Scientist: The target is the transferrin-binding protein B C-lobe/N-lobe beta barrel domain-containing protein from Planktosalinus lacus.

Target sequence: MACSSDDGNSDGDSGTQLYANFDLSGGGLEQGFYEGENPLVAINTNPEEGATVNWSTTRPSDEDPFWRLDIASAEGANYPLTVGTYTLGNIDDFIDGNADFYVAFQSYDVPPESLPYLWGGLGDVQGTLTVTEIQTGVLENGTMDIISGTFEFTASDNNIDGTINQPPLDDIIVTNGEFRAKMGTF

Starting binder: RRRRKIRRIKRLLKRAIRKYPKEGALNIIQQLLKAVRRVVERDGGDGFDSEEEEEIEEFFELVRDFFES

Modelled complex:
Amino acid sequence: MACSSDDGNSDGDSGTQLYANFDLSGGGLEQGFYEGENPLVAINTNPEEGATVNWSTTRPSDEDPFWRLDIASAEGANYPLTVGTYTLGNIDDFIDGNADFYVAFQSYDVPPESLPYLWGGLGDVQGTLTVTEIQTGVLENGTMDIISGTFEFTASDNNIDGTINQPPLDDIIVTNGEFRAKMGTF
Amino acid sequence: RRRRKIRRIKRLLKRAIRKYPKEGALNIIQQLLKAVRRVVERDGGDGFDSEEEEEIEEFFELVRDFFES
């Protein structure tokens, strides 16, 4: 057996490590530390119409994610992205100009005929996302960036409108959010 | 302002269709449909001008195309 080294930890990918982590409580969900895989900030740019920006991450490795976090915007005011603090809200807050991004957290641990459980979307959201660093052109042969930051928010259940056979759920509380995500035009 | 809201919702719809697994996209699309309905109901008392009607029409075409794909 030539697997002697186990030196996989020592390869050079530490400079490209991506993550999205947070603590979650409430919602009737498993409480504690959540780890997201392959966090992605997707930017669709059209100079005449403005940009859309979408932060997303899911549960680590699987074909059937147990949860998904989305933080999204569709407004030129958030383009180009810069270091700074952004306001999070629900869809109404975003379309009214009272938040920079809306939040949707979805749990896929649901009955077979149900849509994922949803907090945010049109349910109430309060929180912030802070971009702390942007490293330009460091991935994908210079075509993608790394964006890092923090986030925290609370989000209310809106599943009565979006799912069948589900009673209302308690709010979720997300704290100590940190991300280091791939960012690029798609 | 009403036109800007519709454009924002439409842009979010395009991203949701393109980026997410179908089940999660469907949930977000349903939320965006409700948001458009609210704009139409709350802000549409005077009727919509032709640009607003075109944006609303395009939104629903995108939704229809998603379900037909």

Colleague: The structures and the effects on binding all come from computational prediction, not measurement.

Scientist: The binder's Y20 lies against target R68 and D70, hydrogen-bonding to D70. Is Y20F favourable for binding?

Colleague: No, it is predicted to be unfavourable. No reliable pose emerges, perhaps because phenylalanine lacks the hydroxyl that suits those charged neighbours.

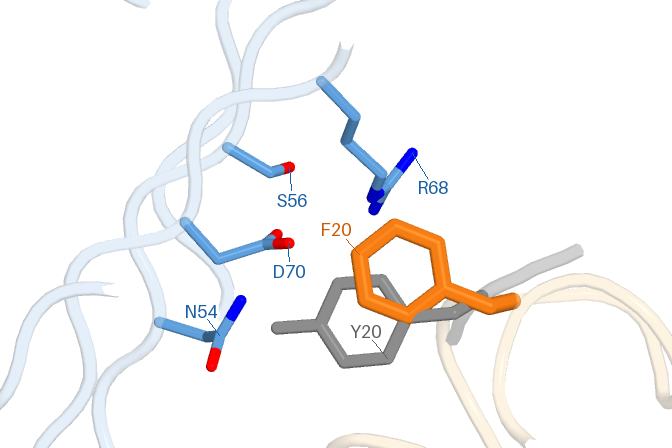
Y20F overlaid on the earlier pose, with the old side chain gray, the new one orange and target residues, including R68 and D70, blue. Each close-up shows one of several predicted models, with close polar atoms joined by dashes; a bond that most other predictions lack is treated as absent in the text.

Scientist: K5, in the binder's first helix, touches target I95 and forms a salt bridge with D96. Is the binder improved by K5Q?

Colleague: It appears not; predicted binding hardly changes, so we keep the starting design. The pose shifts, and glutamine hydrogen-bonds to the backbone of target I160 and D161, possibly offsetting the lost bridge.

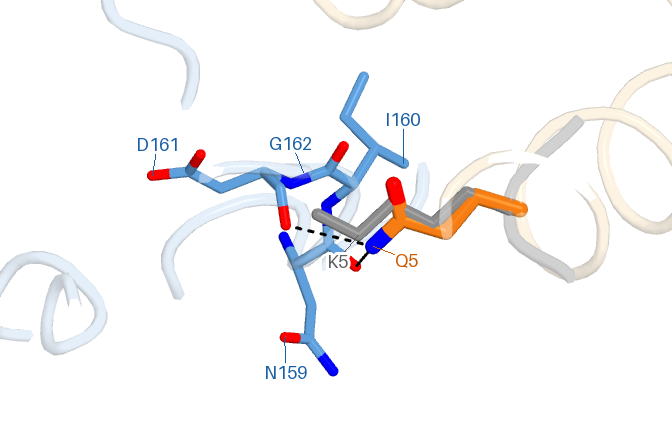
K5Q near target I160 and D161, with the old binder overlaid on the new pose.

Scientist: Binder I9 rests on target I95. Could I9W give a tighter hold?

Colleague: No, a far looser hold is predicted, with no dependable pose. Tryptophan is probably too bulky against that target helix.

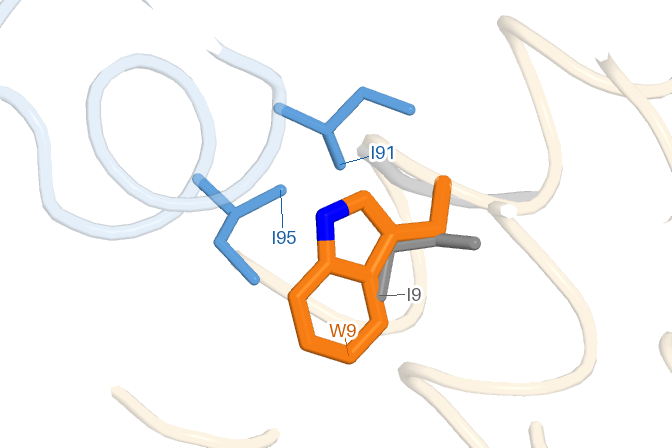
I9W overlaid on the earlier pose, beside target I91 and I95.

Scientist: Binder L12 nestles among target S73, A74, F94 and Y102. Would L12Y be favourable?

Colleague: No, strongly unfavourable in the prediction, and the placement becomes uncertain. This largely hydrophobic patch seems to fit leucine better than a larger ring with a polar tip.

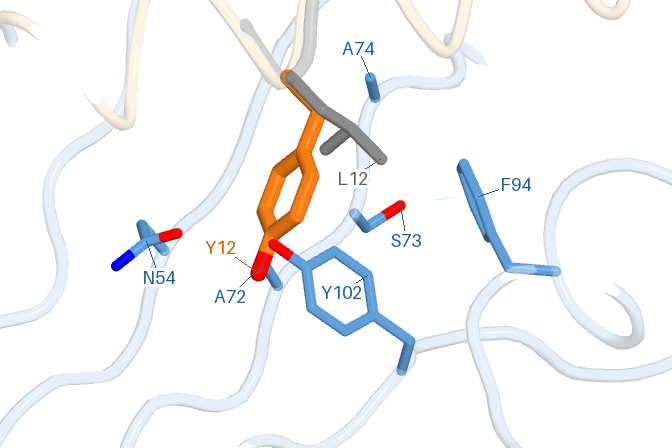
L12Y overlaid on the earlier pose, among target S73, A74, F94 and Y102.

Scientist: In the binder's second helix, Q31 contacts target L118 and L122 and hydrogen-bonds to the L122 backbone. Does Q31Y improve things?

Colleague: It appears not; predicted binding worsens, without a convincing pose. A rigid ring probably cannot reproduce the flexible amide's hydrogen bond.

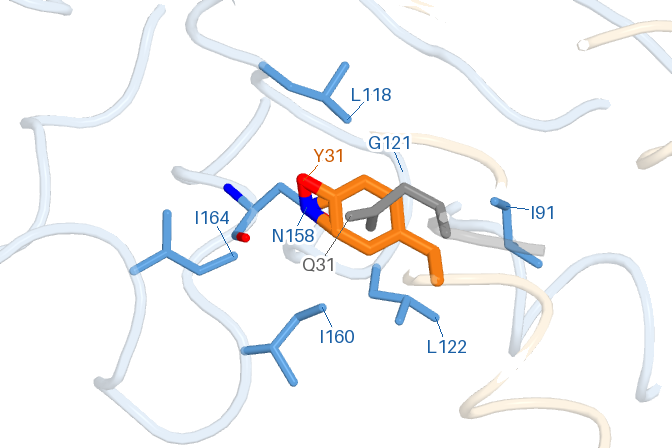
Q31Y near target L118, L122 and N158.

Scientist: Binder R15 only grazes target A42, I43, N44 and T52. Could R15P tighten the hold?

Colleague: Yes, a tighter hold is predicted, making this the running best. Proline just brushes target V53 and W55, and binder Y20 loses its contacts with R68 and D70. The contacts don't explain the gain, which is surprising because proline usually strains helices.

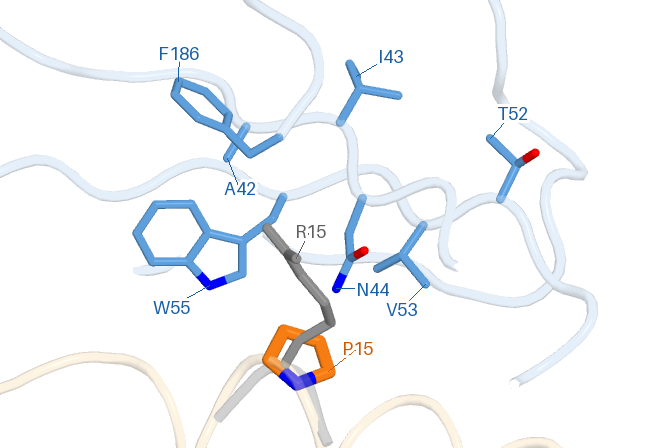
R15P near target N44, T52, V53 and W55.

Scientist: R1, at the binder's tip, has no lasting target contact. Is R1N a favourable replacement?

Colleague: It is predicted to be neutral, so we leave it out. Asparagine makes no lasting contact either, and binder R8's lost hydrogen bond to the target I95 backbone apparently costs little.

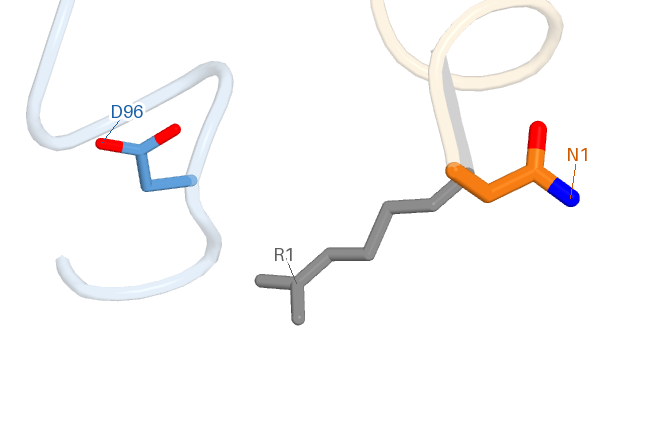
R1N with target D96.

Scientist: Binder N27 hydrogen-bonds to target Q106 and the P116 backbone, and touches L115 and L118. Is the running best improved by N27P?

Colleague: It appears not; modelled binding worsens. Proline touches Q106 and P116 but loses the hydrogen bonds, while binder P21, E23 and L26 lose contact with target Y108, P116 and L115, respectively. The amide probably anchors this stretch.

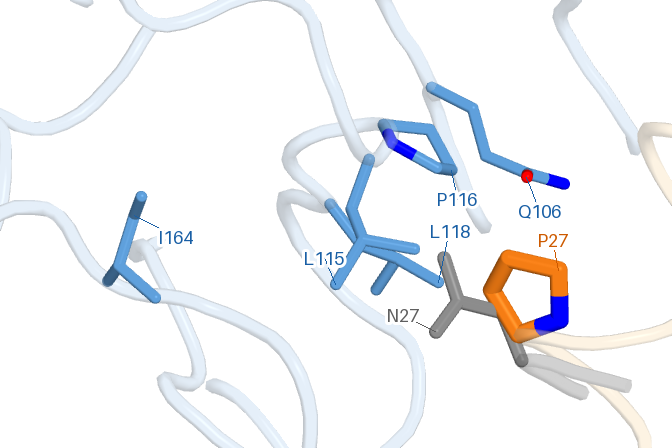
N27P beside target Q106, L115, P116 and L118.

Scientist: Binder R8 forms a salt bridge with target E75, lies against I95 and hydrogen-bonds to its backbone. Binder I28 skims target Y102, A104, Q106 and L118. Could R8N/I28H strengthen the hold?

Colleague: No, the expected hold is far looser, and no trustworthy pose appears. Shortening the arginine or putting polar histidine near hydrophobic residues could each hurt, but this trial cannot separate them.

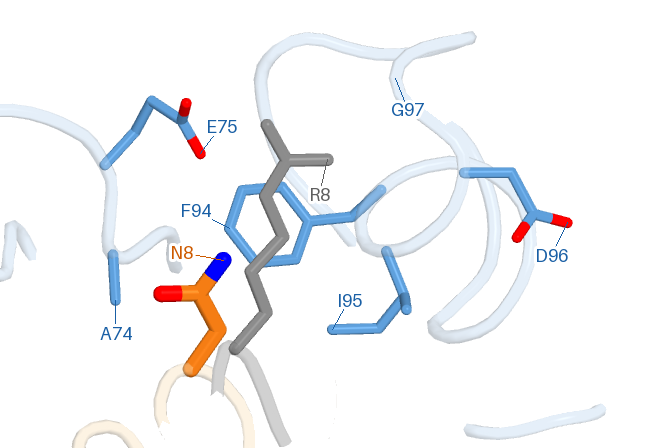
The R8N replacement of R8N/I28H, near target E75, F94 and I95.

Scientist: Is R8N alone favourable, given those same contacts with target E75 and I95?

Colleague: No, it is predicted to be unfavourable, though less so than the pair, suggesting I28H adds harm there. Asparagine scarcely reaches target A74 and F94, presumably lacking arginine's length and charge. New contacts from binder R11 to A74 and K19 to R68 don't compensate.

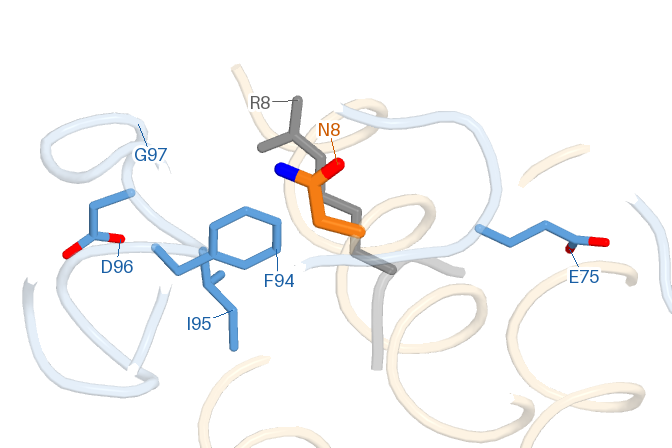
R8N near target E75, F94 and I95.

Scientist: Back to binder K5, which touches target I95 and pairs with D96. Does K5V improve the binder?

Colleague: It appears not; predicted binding is much worse, with no credible pose. Since glutamine is tolerated, the problem may be valine's short, nonpolar side chain and weaker preference for helices, beyond the lost charge.

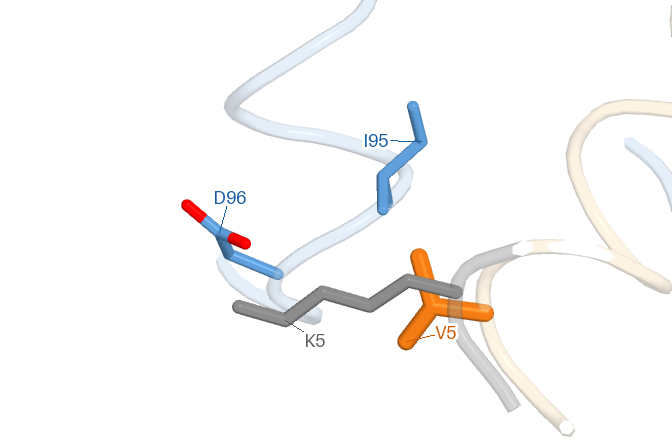
K5V overlaid on the earlier pose, beside target I95 and D96.

Scientist: Binder I28 skims target Y102, A104, Q106 and L118, while binder K34 rests on L122. Could I28L/K34I give a firmer hold?

Colleague: Yes, a firmer hold is predicted, and both replacements join R15P in the running best. Leucine now also brushes target R68 and D70, and isoleucine keeps the L122 contact. Better hydrophobic fit is plausible, but neither replacement can be credited alone.

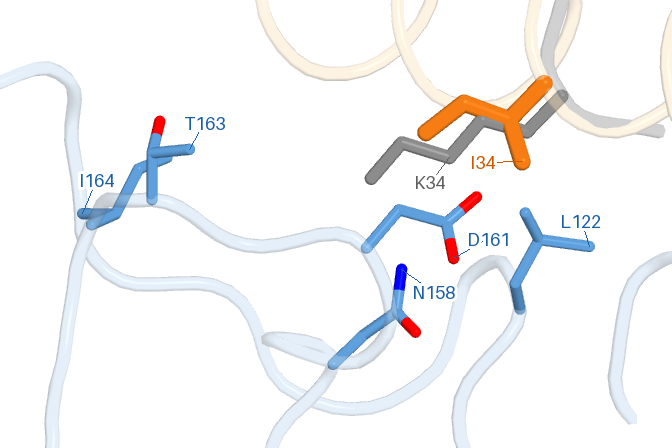
The K34I replacement of I28L/K34I, near target L122, N158 and D161.

Scientist: Binder R11 touches target E49 and hydrogen-bonds to its backbone. Would R11G favour binding?

Colleague: Yes, the prediction is favourable, so it enters the running best. Glycine hardly meets target A74, but binder R7 gains contact with E75, R18 a salt bridge with E49, and K19 contact with N54. Binder R8 loses its E75 bridge and I95 hydrogen bond, and P15 leaves N54. Removing a long side chain may let the helix settle differently.

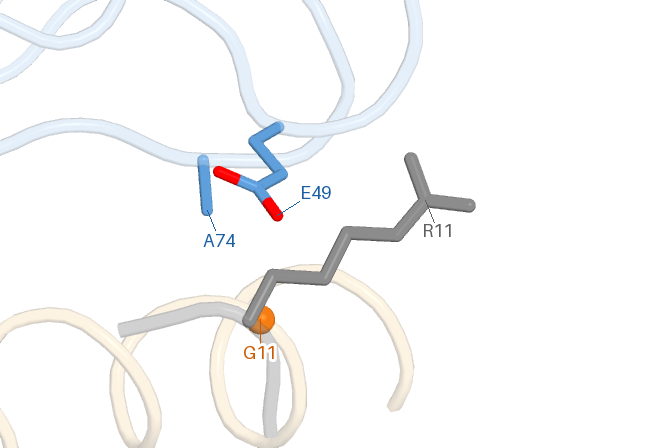
R11G near target E49 and A74.

Scientist: Binder P15 now sits against target T52 and A72. Is the design improved by P15Q?

Colleague: It appears not; computed binding worsens. Glutamine hydrogen-bonds to the target S73 backbone, and binder Y20 regains R68 and D70. However, binder A16 and G24 lose backbone hydrogen bonds to R68 and Q106, and P21 leaves Y108. Compact proline may seat the neighbouring residues better than glutamine or arginine does.

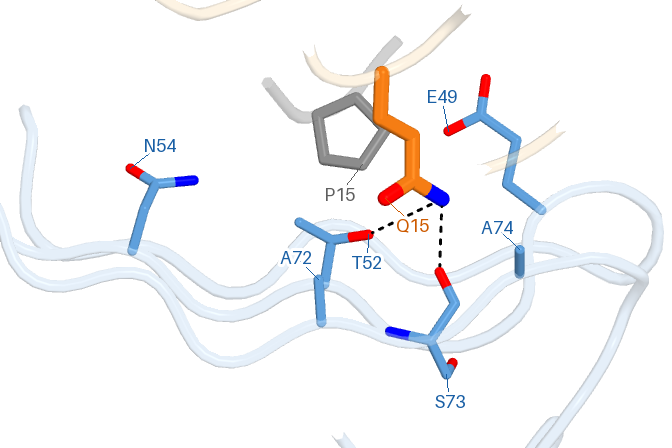
P15Q near target T52, A72 and S73.

Scientist: Binder L12 still contacts target S73, A74, F94 and Y102. Could L12R tighten the hold?

Colleague: No, the predicted hold is much looser, with no reliable placement. As with tyrosine, a larger, more polar side chain probably fits this patch poorly, and burying a charge is costly.

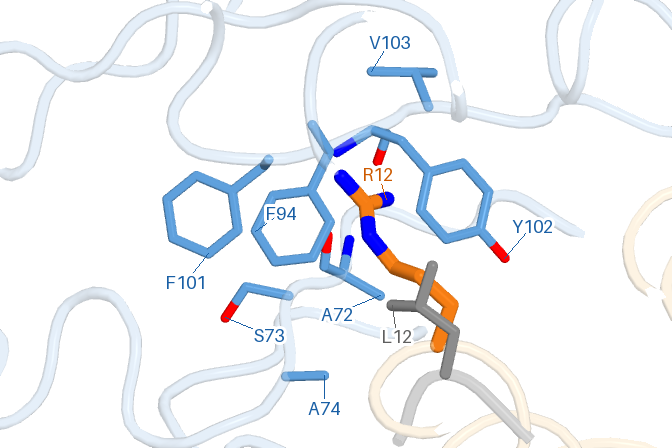
L12R overlaid on the earlier pose, among target S73, A74, F94 and Y102.

Scientist: With binder L12 on that patch and P15 against target T52 and A72, is L12A/P15Q favourable?

Colleague: No, it is predicted to be very unfavourable, and the pose is unresolved. P15Q alone does less harm, so alanine probably adds to it by leaving the patch underfilled.

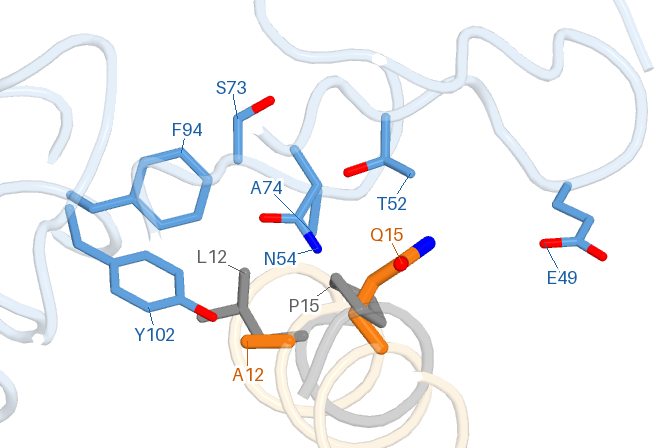
L12A/P15Q near target T52, S73, F94 and Y102.

Scientist: Binder R7 lies against target E75 and forms a salt bridge with it. Does R7N improve the binder?

Colleague: It appears not; predicted binding weakens. Asparagine barely reaches E75. Binder R8 regains its E75 bridge and P15 its N54 contact, but R18 loses E49 and K19 loses N54. Arginine's reach and charge may hold the helix in a better position.

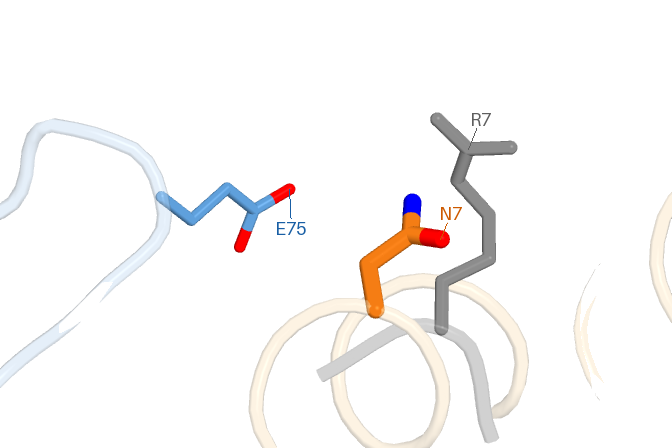
R7N beside target E75.

Scientist: Which design is best overall?

Colleague: The one carrying R11G/R15P/I28L/K34I. It is predicted to bind far better than the start, with a confidently modelled interface.

Final binder: RRRRKIRRIKGLLKPAIRKYPKEGALNLIQQLLIAVRRVVERDGGDGFDSEEEEEIEEFFELVRDFFES

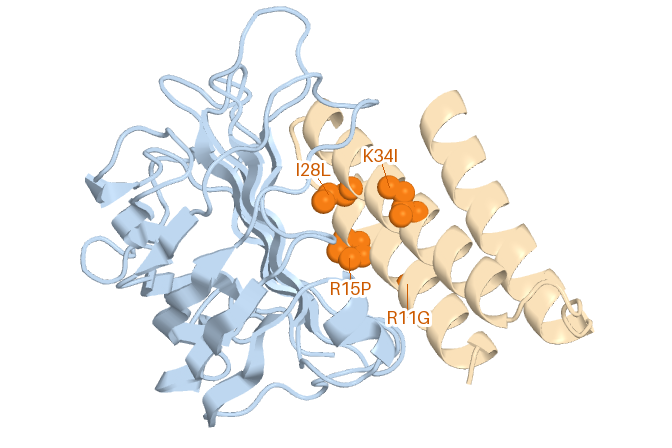
The whole final complex, with the target pale blue, the binder pale orange and side chains differing from the start as orange spheres.

Scientist: What does this target want from a binder?

Colleague: The predictions favour medium-sized hydrophobic side chains along the first helix: binder L12 against target F94 and Y102, and I9 against I95. Around them, long, positive side chains meet the target's acidic residues, with binder K5 at D96, R7 and R8 at E75, and K14 and R18 at E49. Glycine at binder position 11 and proline at 15 do better than the original arginines.

On the second helix, they favour amides, with binder N27 hydrogen-bonding to target Q106 and P116, and Q31 to L122 and N158. Binder L28 and I34 are supported only as a pair. Tyrosine is preferred to phenylalanine at binder position 20, although its early hydrogen bond to D70 proves dispensable in the models.

The predictions argue against bulky rings at binder positions 9, 12 and 31, a charge or probably a very small residue at 12, short side chains at 5, 7 and 8, and proline at 27.